Biochemist: How does a binder grip a site that combines a strand's polar backbone, greasy side chains and scattered charges? The target is nitrogen regulatory protein P-II from Pseudomonadota: MTDRTTPLQLHSMRKLEAVVHAEDRGLVEHVLRDAGVTGWTMIRDVAGLGHTGFHQARTIFSDETGLVMFVGVGTHAVISVATSGLAGIFEHRPGVVFLSQVEVMRSDYFVSDLG

The starting minibinder has 79 residues: SLYDLEDGQEFDILFIDADGEEKAVRMTAVLVPNANNPDADPSPVSVVPEGLEVSTADKQAMVVALMNNGPEAVRKLSR

The predicted pose of the binder on its target:
């Protein structure tokens, strides 16, 4: 009856990927924090990407292109709040959001301790 | 809003991939309310269909197309 041998647990979560111009990054950070996203990453271009043309789509996230991407994972509730806050930003600022479902092994990193 | 999409509307994002080929990826629009201004039109959010895998390079190219070309990078499916 013990479950010490329980198989690996995967937890269904939501992933948010938000792309904005670098000048607007502070607005996104504020929204993510207020929504309760506990961990997010801002992605920038790696070295050497600024001299290639748009054929190299992987070159677009840099200070030279002025775009940054935020990646956050959380519960449906947290990501829904974050998405609504981003909608407010996008009313007046260009931006793109992708939502997807992901499976994670360590959901405690993405779920606030509510208790 | 930038794209004039309706909730649940399917659309294609049109882009040039890393190999220089024209591609289209199917998405679904979900309109979300503006938390700061309930009277504003809802904003579209692109939902990646379940089971669809988009390479990192293609995702970046899609973003470039959307950010640079706006509505021209979107092909709406009939609704």
């Amino acid at each position: 009856m013990t479950d010490r041998t329980t198989p690996l647990q995967l937890h269904s979560m939501r992933k948010l990927e938000a792309v904005v111009h670098a000048e607007d990054r502070g607005l996104v950070e504020h929204v993510l924090r207020d929504a309760g996203v506990t961990g997010w990453t801002m992605i920038r271009d790696v070295a050497g990407l600024g001299h290639t043309g748009f054929h190299q789509a992987r070159t677009i996230f840099s200070d030279e292109t002025g775009l940054v991407m935020f990646v956050g994972v959380g519960t449906h509730a947290v990501i829904s709040v974050a998405t609504s806050g981003l909608a407010g930003i996008f009313e007046h600022r260009p931006g793109v959001v992708f939502l997807s479902q992901v499976e994670v092994m360590r959901s405690d990193y993405f779920v606030s301790d509510l208790g | 809003s930038l794209y004039d999409l309706e909730d649940g509307q399917e659309f294609d994002i049109l882009f040039i991939d890393a190999d220089g080929e024209e591609k289209a990826v199917r998405m679904t629009a979900v309109l979300v309310p503006n938390a700061n201004n309930p009277d504003a039109d809802p904003s579209p959010v692109s939902v990646v269909p379940e089971g669809l895998e988009v390479s990192t390079a293609d995702k970046q190219a899609m973003v470039v197309a959307l950010m640079n070309n706006g509505p021209e990078a979107v092909r709406k499916l009939s609704r």

Structural biologist: It pairs a strand with the target's sheet and lays a helix across the sheet's face. The structures are computed, and every effect comes from a model's assessment of the interface rather than a measurement.

Biochemist: The binder's helical Met62 rests on target Phe98. Tell me whether isoleucine in place of Met62 affects binding.

Structural biologist: It seems to: predicted binding weakens, so methionine stays. The mutant cannot be placed reliably on the target, leaving no contacts to interpret. Beta-branched isoleucine may suit the helix less well.

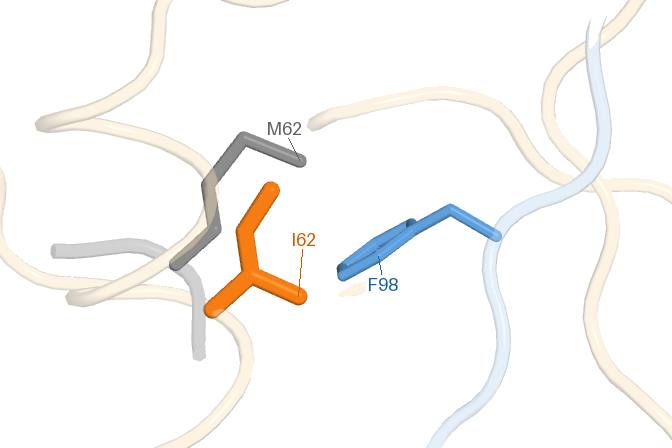
Isoleucine in place of Met62 beside target Phe98, with the old side chain gray, the new one orange and target residues blue. The close-ups each come from a single predicted structure, whose polar contacts are dashed; the description keeps to bonds found in a majority of the models.

Biochemist: Ser43, on the binder's pairing strand, touches target Ala87 and hydrogen-bonds to its backbone. Is tyrosine in place of Ser43 predicted to strengthen or weaken binding?

Structural biologist: Predicted to strengthen it greatly, making this the baseline. Tyrosine lies against target Ala87, Phe90 and Val97 and hydrogen-bonds to the Gly95 backbone. Binder Pro33 and Asn37 gain hydrogen bonds to target Ser84 and Glu91, respectively. The ring probably fills nonpolar space between the target's helix and sheet.

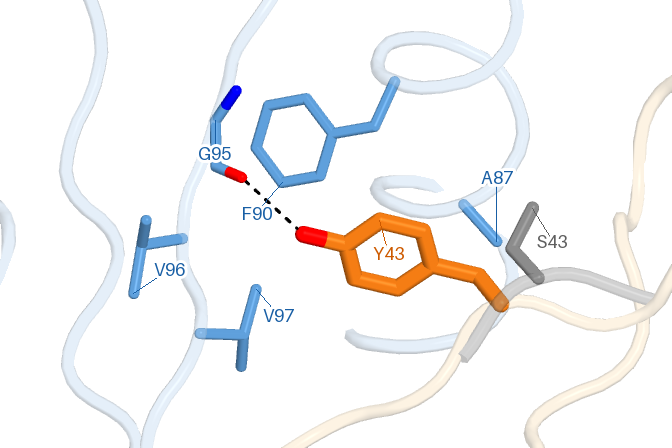
Tyrosine in place of Ser43, with target Ala87, Phe90, Gly95 and Val97.

Biochemist: Binder Val32, on the second strand, contacts target Thr83 and Ser84. With glutamine in place of Val32, would you call the binder stronger or weaker?

Structural biologist: Neither; it is predicted to be comparable, and valine stays. Glutamine touches and hydrogen-bonds to Thr83, perhaps offsetting the lost Ser84 contact.

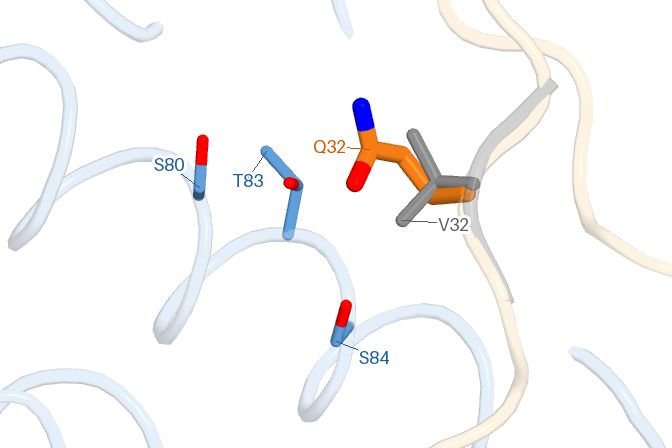
Glutamine in place of Val32, with target Ser80, Thr83 and Ser84.

Biochemist: The binder's loop residue Glu50 only grazes target Gln101. Verdict on aspartate in place of Glu50?

Structural biologist: Neutral in the prediction, so the baseline stands. The binder shifts, but aspartate keeps the same charge and marginal contact.

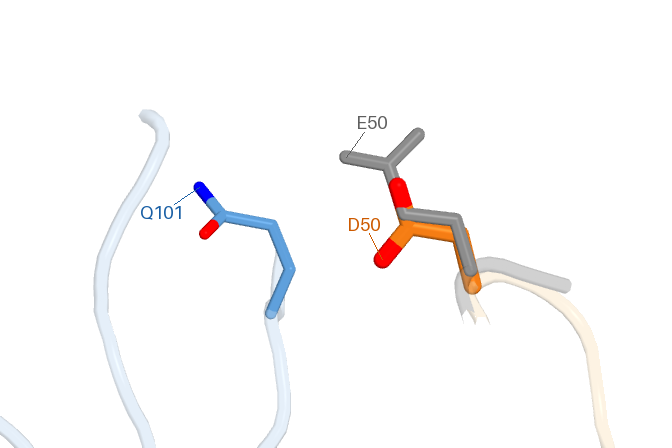
Aspartate in place of Glu50, near target Gln101.

Biochemist: Binder Val32 meets target Thr83 and Ser84, while loop residue Asn36 meets target Gly88. Is the mutant with leucine in place of Val32 and lysine in place of Asn36 a stronger binder?

Structural biologist: No, it is predicted to be much weaker, and neither mutation is kept. Leucine retains only Thr83, lysine finds no lasting partner, and binder Pro33 and Ala35 lose their backbone hydrogen bonds to target Ser84. The loop may be dislodged, though I cannot separate the mutations' effects.

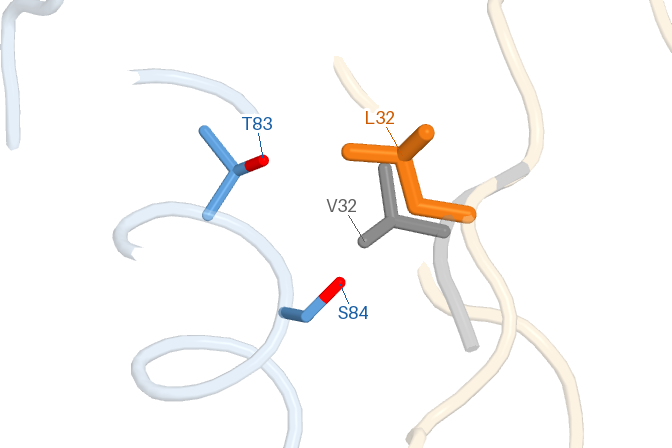
Leucine in place of Val32, with target Thr83 and Ser84.

Biochemist: Binder Ser46 pairs its backbone with target Val97 and Leu99 and touches Phe98. Does valine in place of Ser46 improve binding?

Structural biologist: Yes, in the model, and it joins the baseline. Its contacts are unchanged, and binder Ile13 and Met27 actually lose touch with Phe98, so contacts don't explain the gain. Valine's preference for strands and its nonpolar surface may help.

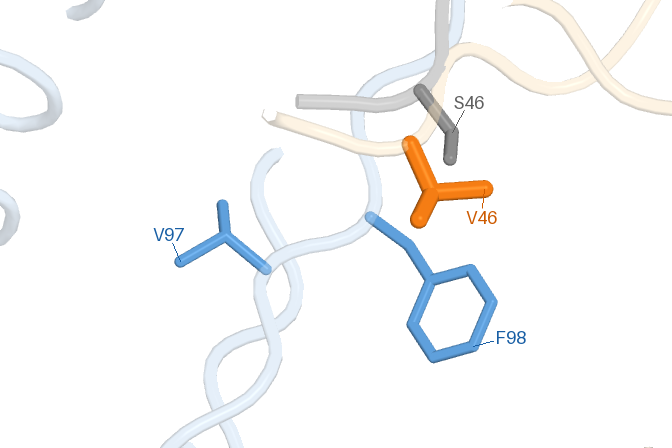
Valine in place of Ser46, with target Val97 and Phe98.

Biochemist: Binder Val48, in a loop, touches target Phe98 and pairs with the Leu99 backbone. Gln60, on the binder's helix, touches target Ile60 and Phe61. Tell me whether isoleucine in place of Val48, with phenylalanine in place of Gln60, affects binding.

Structural biologist: It seems to: predicted binding improves, and both enter the baseline. Isoleucine keeps valine's contacts. The binder shifts, and its new ring settles among target Val19, Ile43, Arg44, Asp45, Leu67, Val68 and Met69. Covering that largely hydrophobic patch is a plausible reason, although neither mutation is assessed alone.

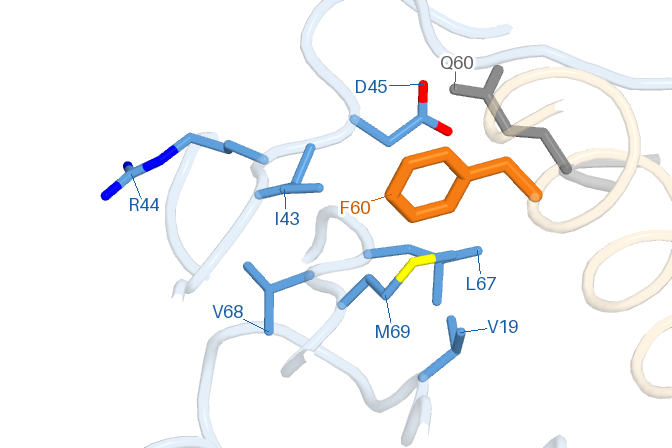
Phenylalanine in place of Gln60, with target residues including Val19, Ile43, Leu67 and Met69.

Biochemist: Ala40, in a binder loop, just brushes target Glu91. Verdict on serine in place of Ala40?

Structural biologist: Predicted to be neutral, and not kept. Serine is equally peripheral, so its hydroxyl probably adds little.

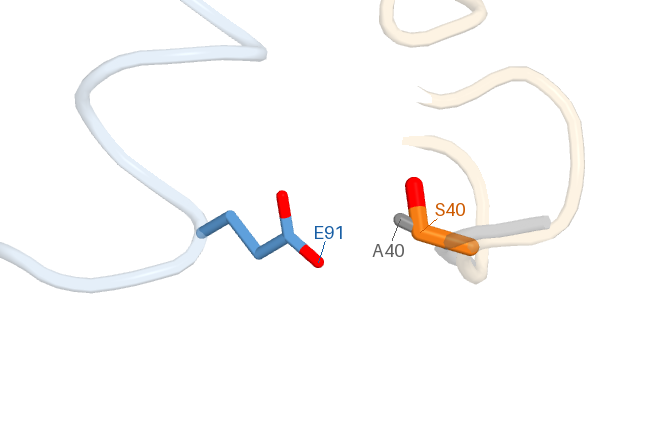
Serine in place of Ala40, near target Glu91.

Biochemist: Ile16, on the binder's first strand, has no consistent target contact. Is the mutant with valine in place of Ile16 a stronger binder?

Structural biologist: No, it is expected to bind about as well, so isoleucine stays. Valine doesn't engage the target either.

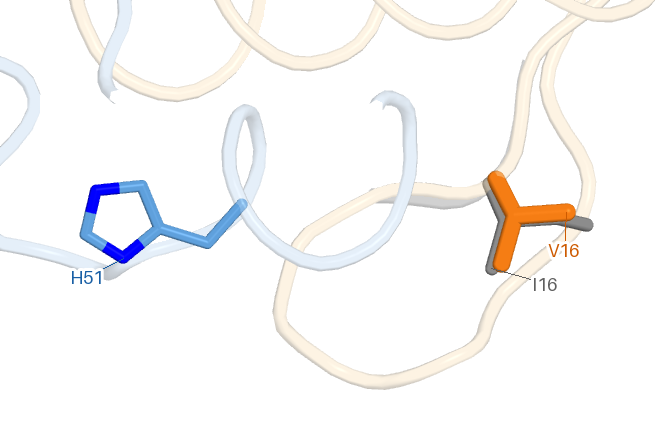
Valine in place of Ile16, with target His51.

Biochemist: The binder's loop residue Asn34 touches target Ala87 and hydrogen-bonds to Glu91, while its Phe60 occupies the hydrophobic patch. Does tyrosine in place of Asn34, with lysine in place of Phe60, improve binding?

Structural biologist: No, predicted binding worsens, and both are dropped. Tyrosine touches Ala87 and Glu91 without the hydrogen bond, and lysine merely skims target Phe61 and Ser62. The binder moves, losing its loop's hydrogen bonds to target Ser84. Either the vacated patch or the disturbed loop could be responsible.

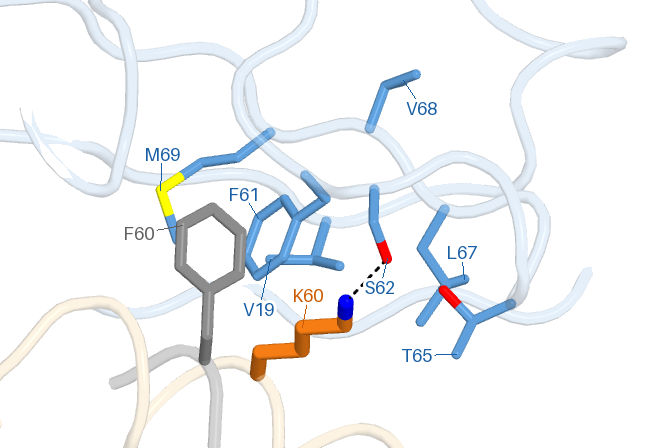
Lysine in place of Phe60, with target residues including Val19, Phe61, Ser62 and Met69.

Biochemist: The binder's helical Lys59 forms a salt bridge with target Glu17 and touches Met69 and Phe98, but sits near the positive Lys15. Tell me whether glutamine in place of Lys59, with arginine in place of the patch-covering Phe60, affects binding.

Structural biologist: It seems to: modelled binding weakens, so the baseline holds. Glutamine hydrogen-bonds to Glu17 and still touches Phe98, while arginine lies against target Ile60 and Phe61 as the binder shifts. Losing the salt bridge, the ring's packing or both probably outweighs any relief of repulsion.

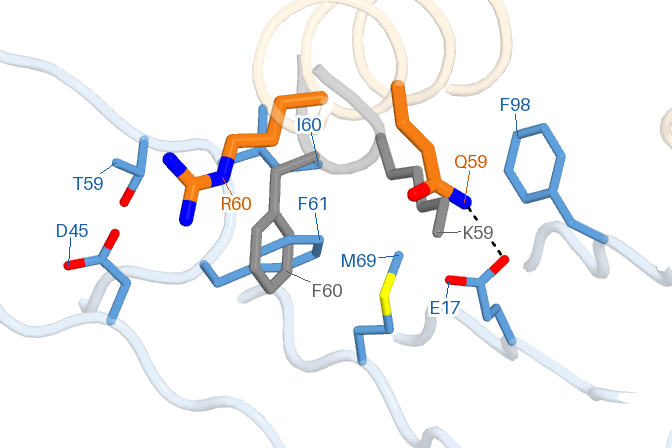
Glutamine in place of Lys59 and arginine in place of Phe60, with target residues including Glu17, Ile60, Phe61 and Phe98.

Biochemist: Binder Ile16 lacks a steady target partner, and helical Val64 hardly reaches target Leu67. Is arginine in place of Ile16, with isoleucine in place of Val64, predicted to strengthen or weaken binding?

Structural biologist: Neither; predicted binding stays about the same, as does the baseline. Arginine remains unengaged. Isoleucine now rests against Leu67, apparently to little effect.

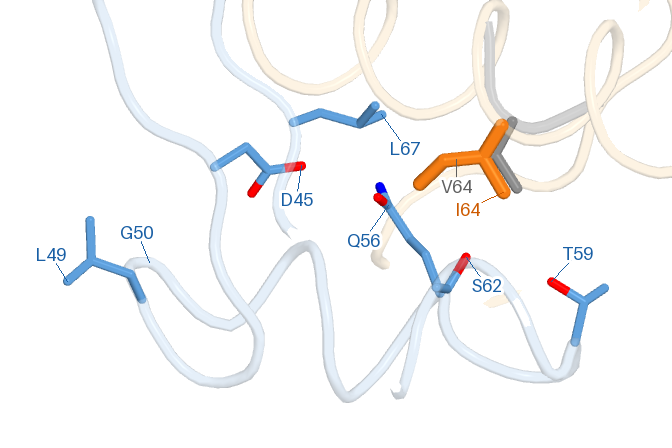
Isoleucine in place of Val64, with target residues including Asp45, Ser62 and Leu67.

Biochemist: The backbone of binder Pro33 hydrogen-bonds to target Ser84. With glutamate in place of Pro33, would you call the binder stronger or weaker?

Structural biologist: Neither; computed binding is comparable, and proline stays. The bond survives, presumably because it doesn't require that side chain.

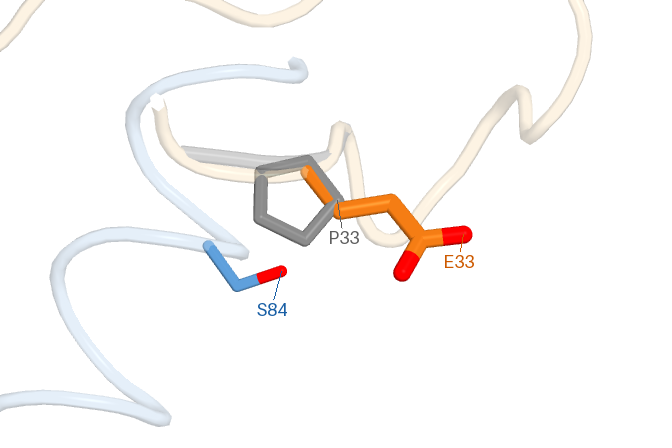
Glutamate in place of Pro33, beside target Ser84.

Biochemist: Binder Asn34 still touches target Ala87 and hydrogen-bonds to Glu91. Verdict on aspartate in place of Asn34?

Structural biologist: Neutral by prediction, and not carried forward. Aspartate touches target Gly88 and Glu91, bringing like charges together, and binder Ala35 lets go of target Ser84. A new hydrogen bond from binder Tyr43 to the target's Val96 backbone may compensate.

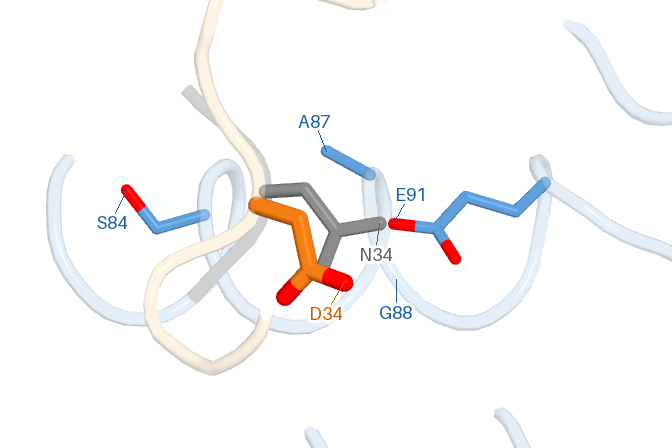
Aspartate in place of Asn34, with target Ser84, Ala87, Gly88 and Glu91.

Biochemist: Val45, on the binder's pairing strand, sits against target Val97 and Leu99. Is the mutant with tryptophan in place of Val45 a stronger binder?

Structural biologist: No, it is predicted to be weaker, so valine stays. Tryptophan additionally reaches target Thr83, Leu86, Ala87 and Phe90, but binder Val32 and Pro33 lose their hold on that helix. The bulky ring probably wedges them away.

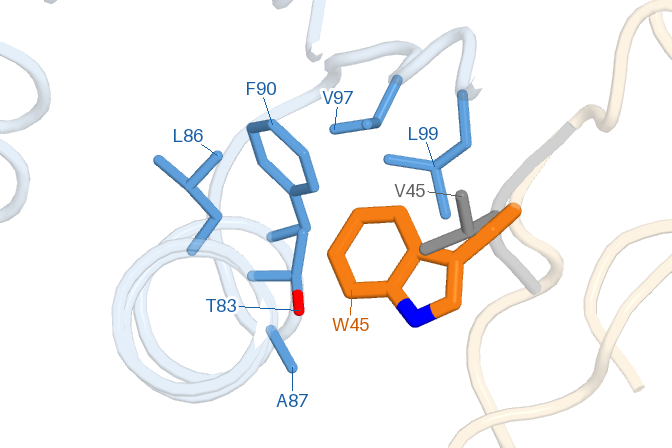
Tryptophan in place of Val45, with target Thr83, Leu86, Ala87, Phe90, Val97 and Leu99.

Biochemist: Binder Tyr43 contacts target Ala87, Phe90 and Val97 and hydrogen-bonds to the Gly95 backbone. Does phenylalanine in place of Tyr43 improve binding?

Structural biologist: No, the prediction is roughly neutral, and tyrosine stays. Phenylalanine keeps the packing without the hydrogen bond, suggesting that the ring matters more than the hydroxyl.

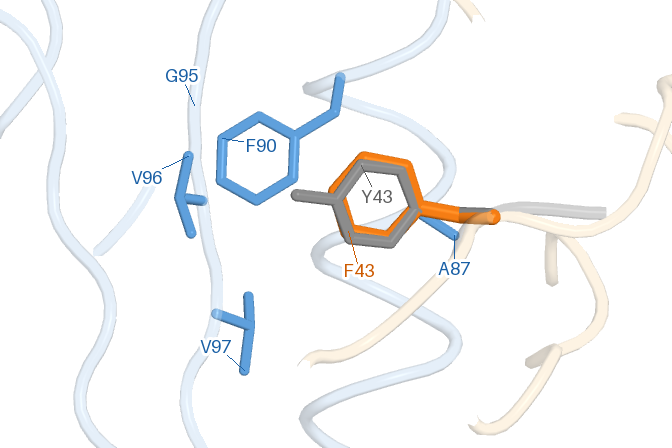
Phenylalanine in place of Tyr43, with target Ala87, Phe90, Gly95 and Val97.

Biochemist: Which design ranks best overall?

Structural biologist: The one carrying Tyr43, Val46, Ile48 and Phe60, with a confidently modelled interface and far better predicted binding than the start: SLYDLEDGQEFDILFIDADGEEKAVRMTAVLVPNANNPDADPYPVVVIPEGLEVSTADKFAMVVALMNNGPEAVRKLSR

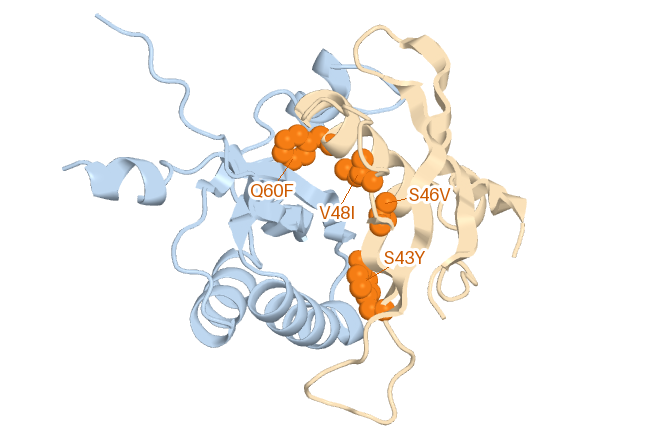
The final complex, with the target pale blue, the binder pale orange and side chains that differ from the start as orange spheres.

Biochemist: What does this target want from a binder?

Structural biologist: The predictions favor backbone pairing with target Val97 and Leu99, supported by an aromatic ring at binder position 43 and compact valines at 45 and 46. They favor isoleucine at 48 together with phenylalanine at 60, whose ring covers the patch around target Val19 and Met69. Binder Met62 is worth keeping against target Phe98, and possibly Lys59 opposite target Glu17.

They disfavor tryptophan at 45, isoleucine at 62 and, judging only from double mutants, positive charge at 60. Every mutant that loses the backbone hydrogen bond from binder position 33 to target Ser84 ranks worse, so they favor adding nonpolar packing where it leaves that loop seated.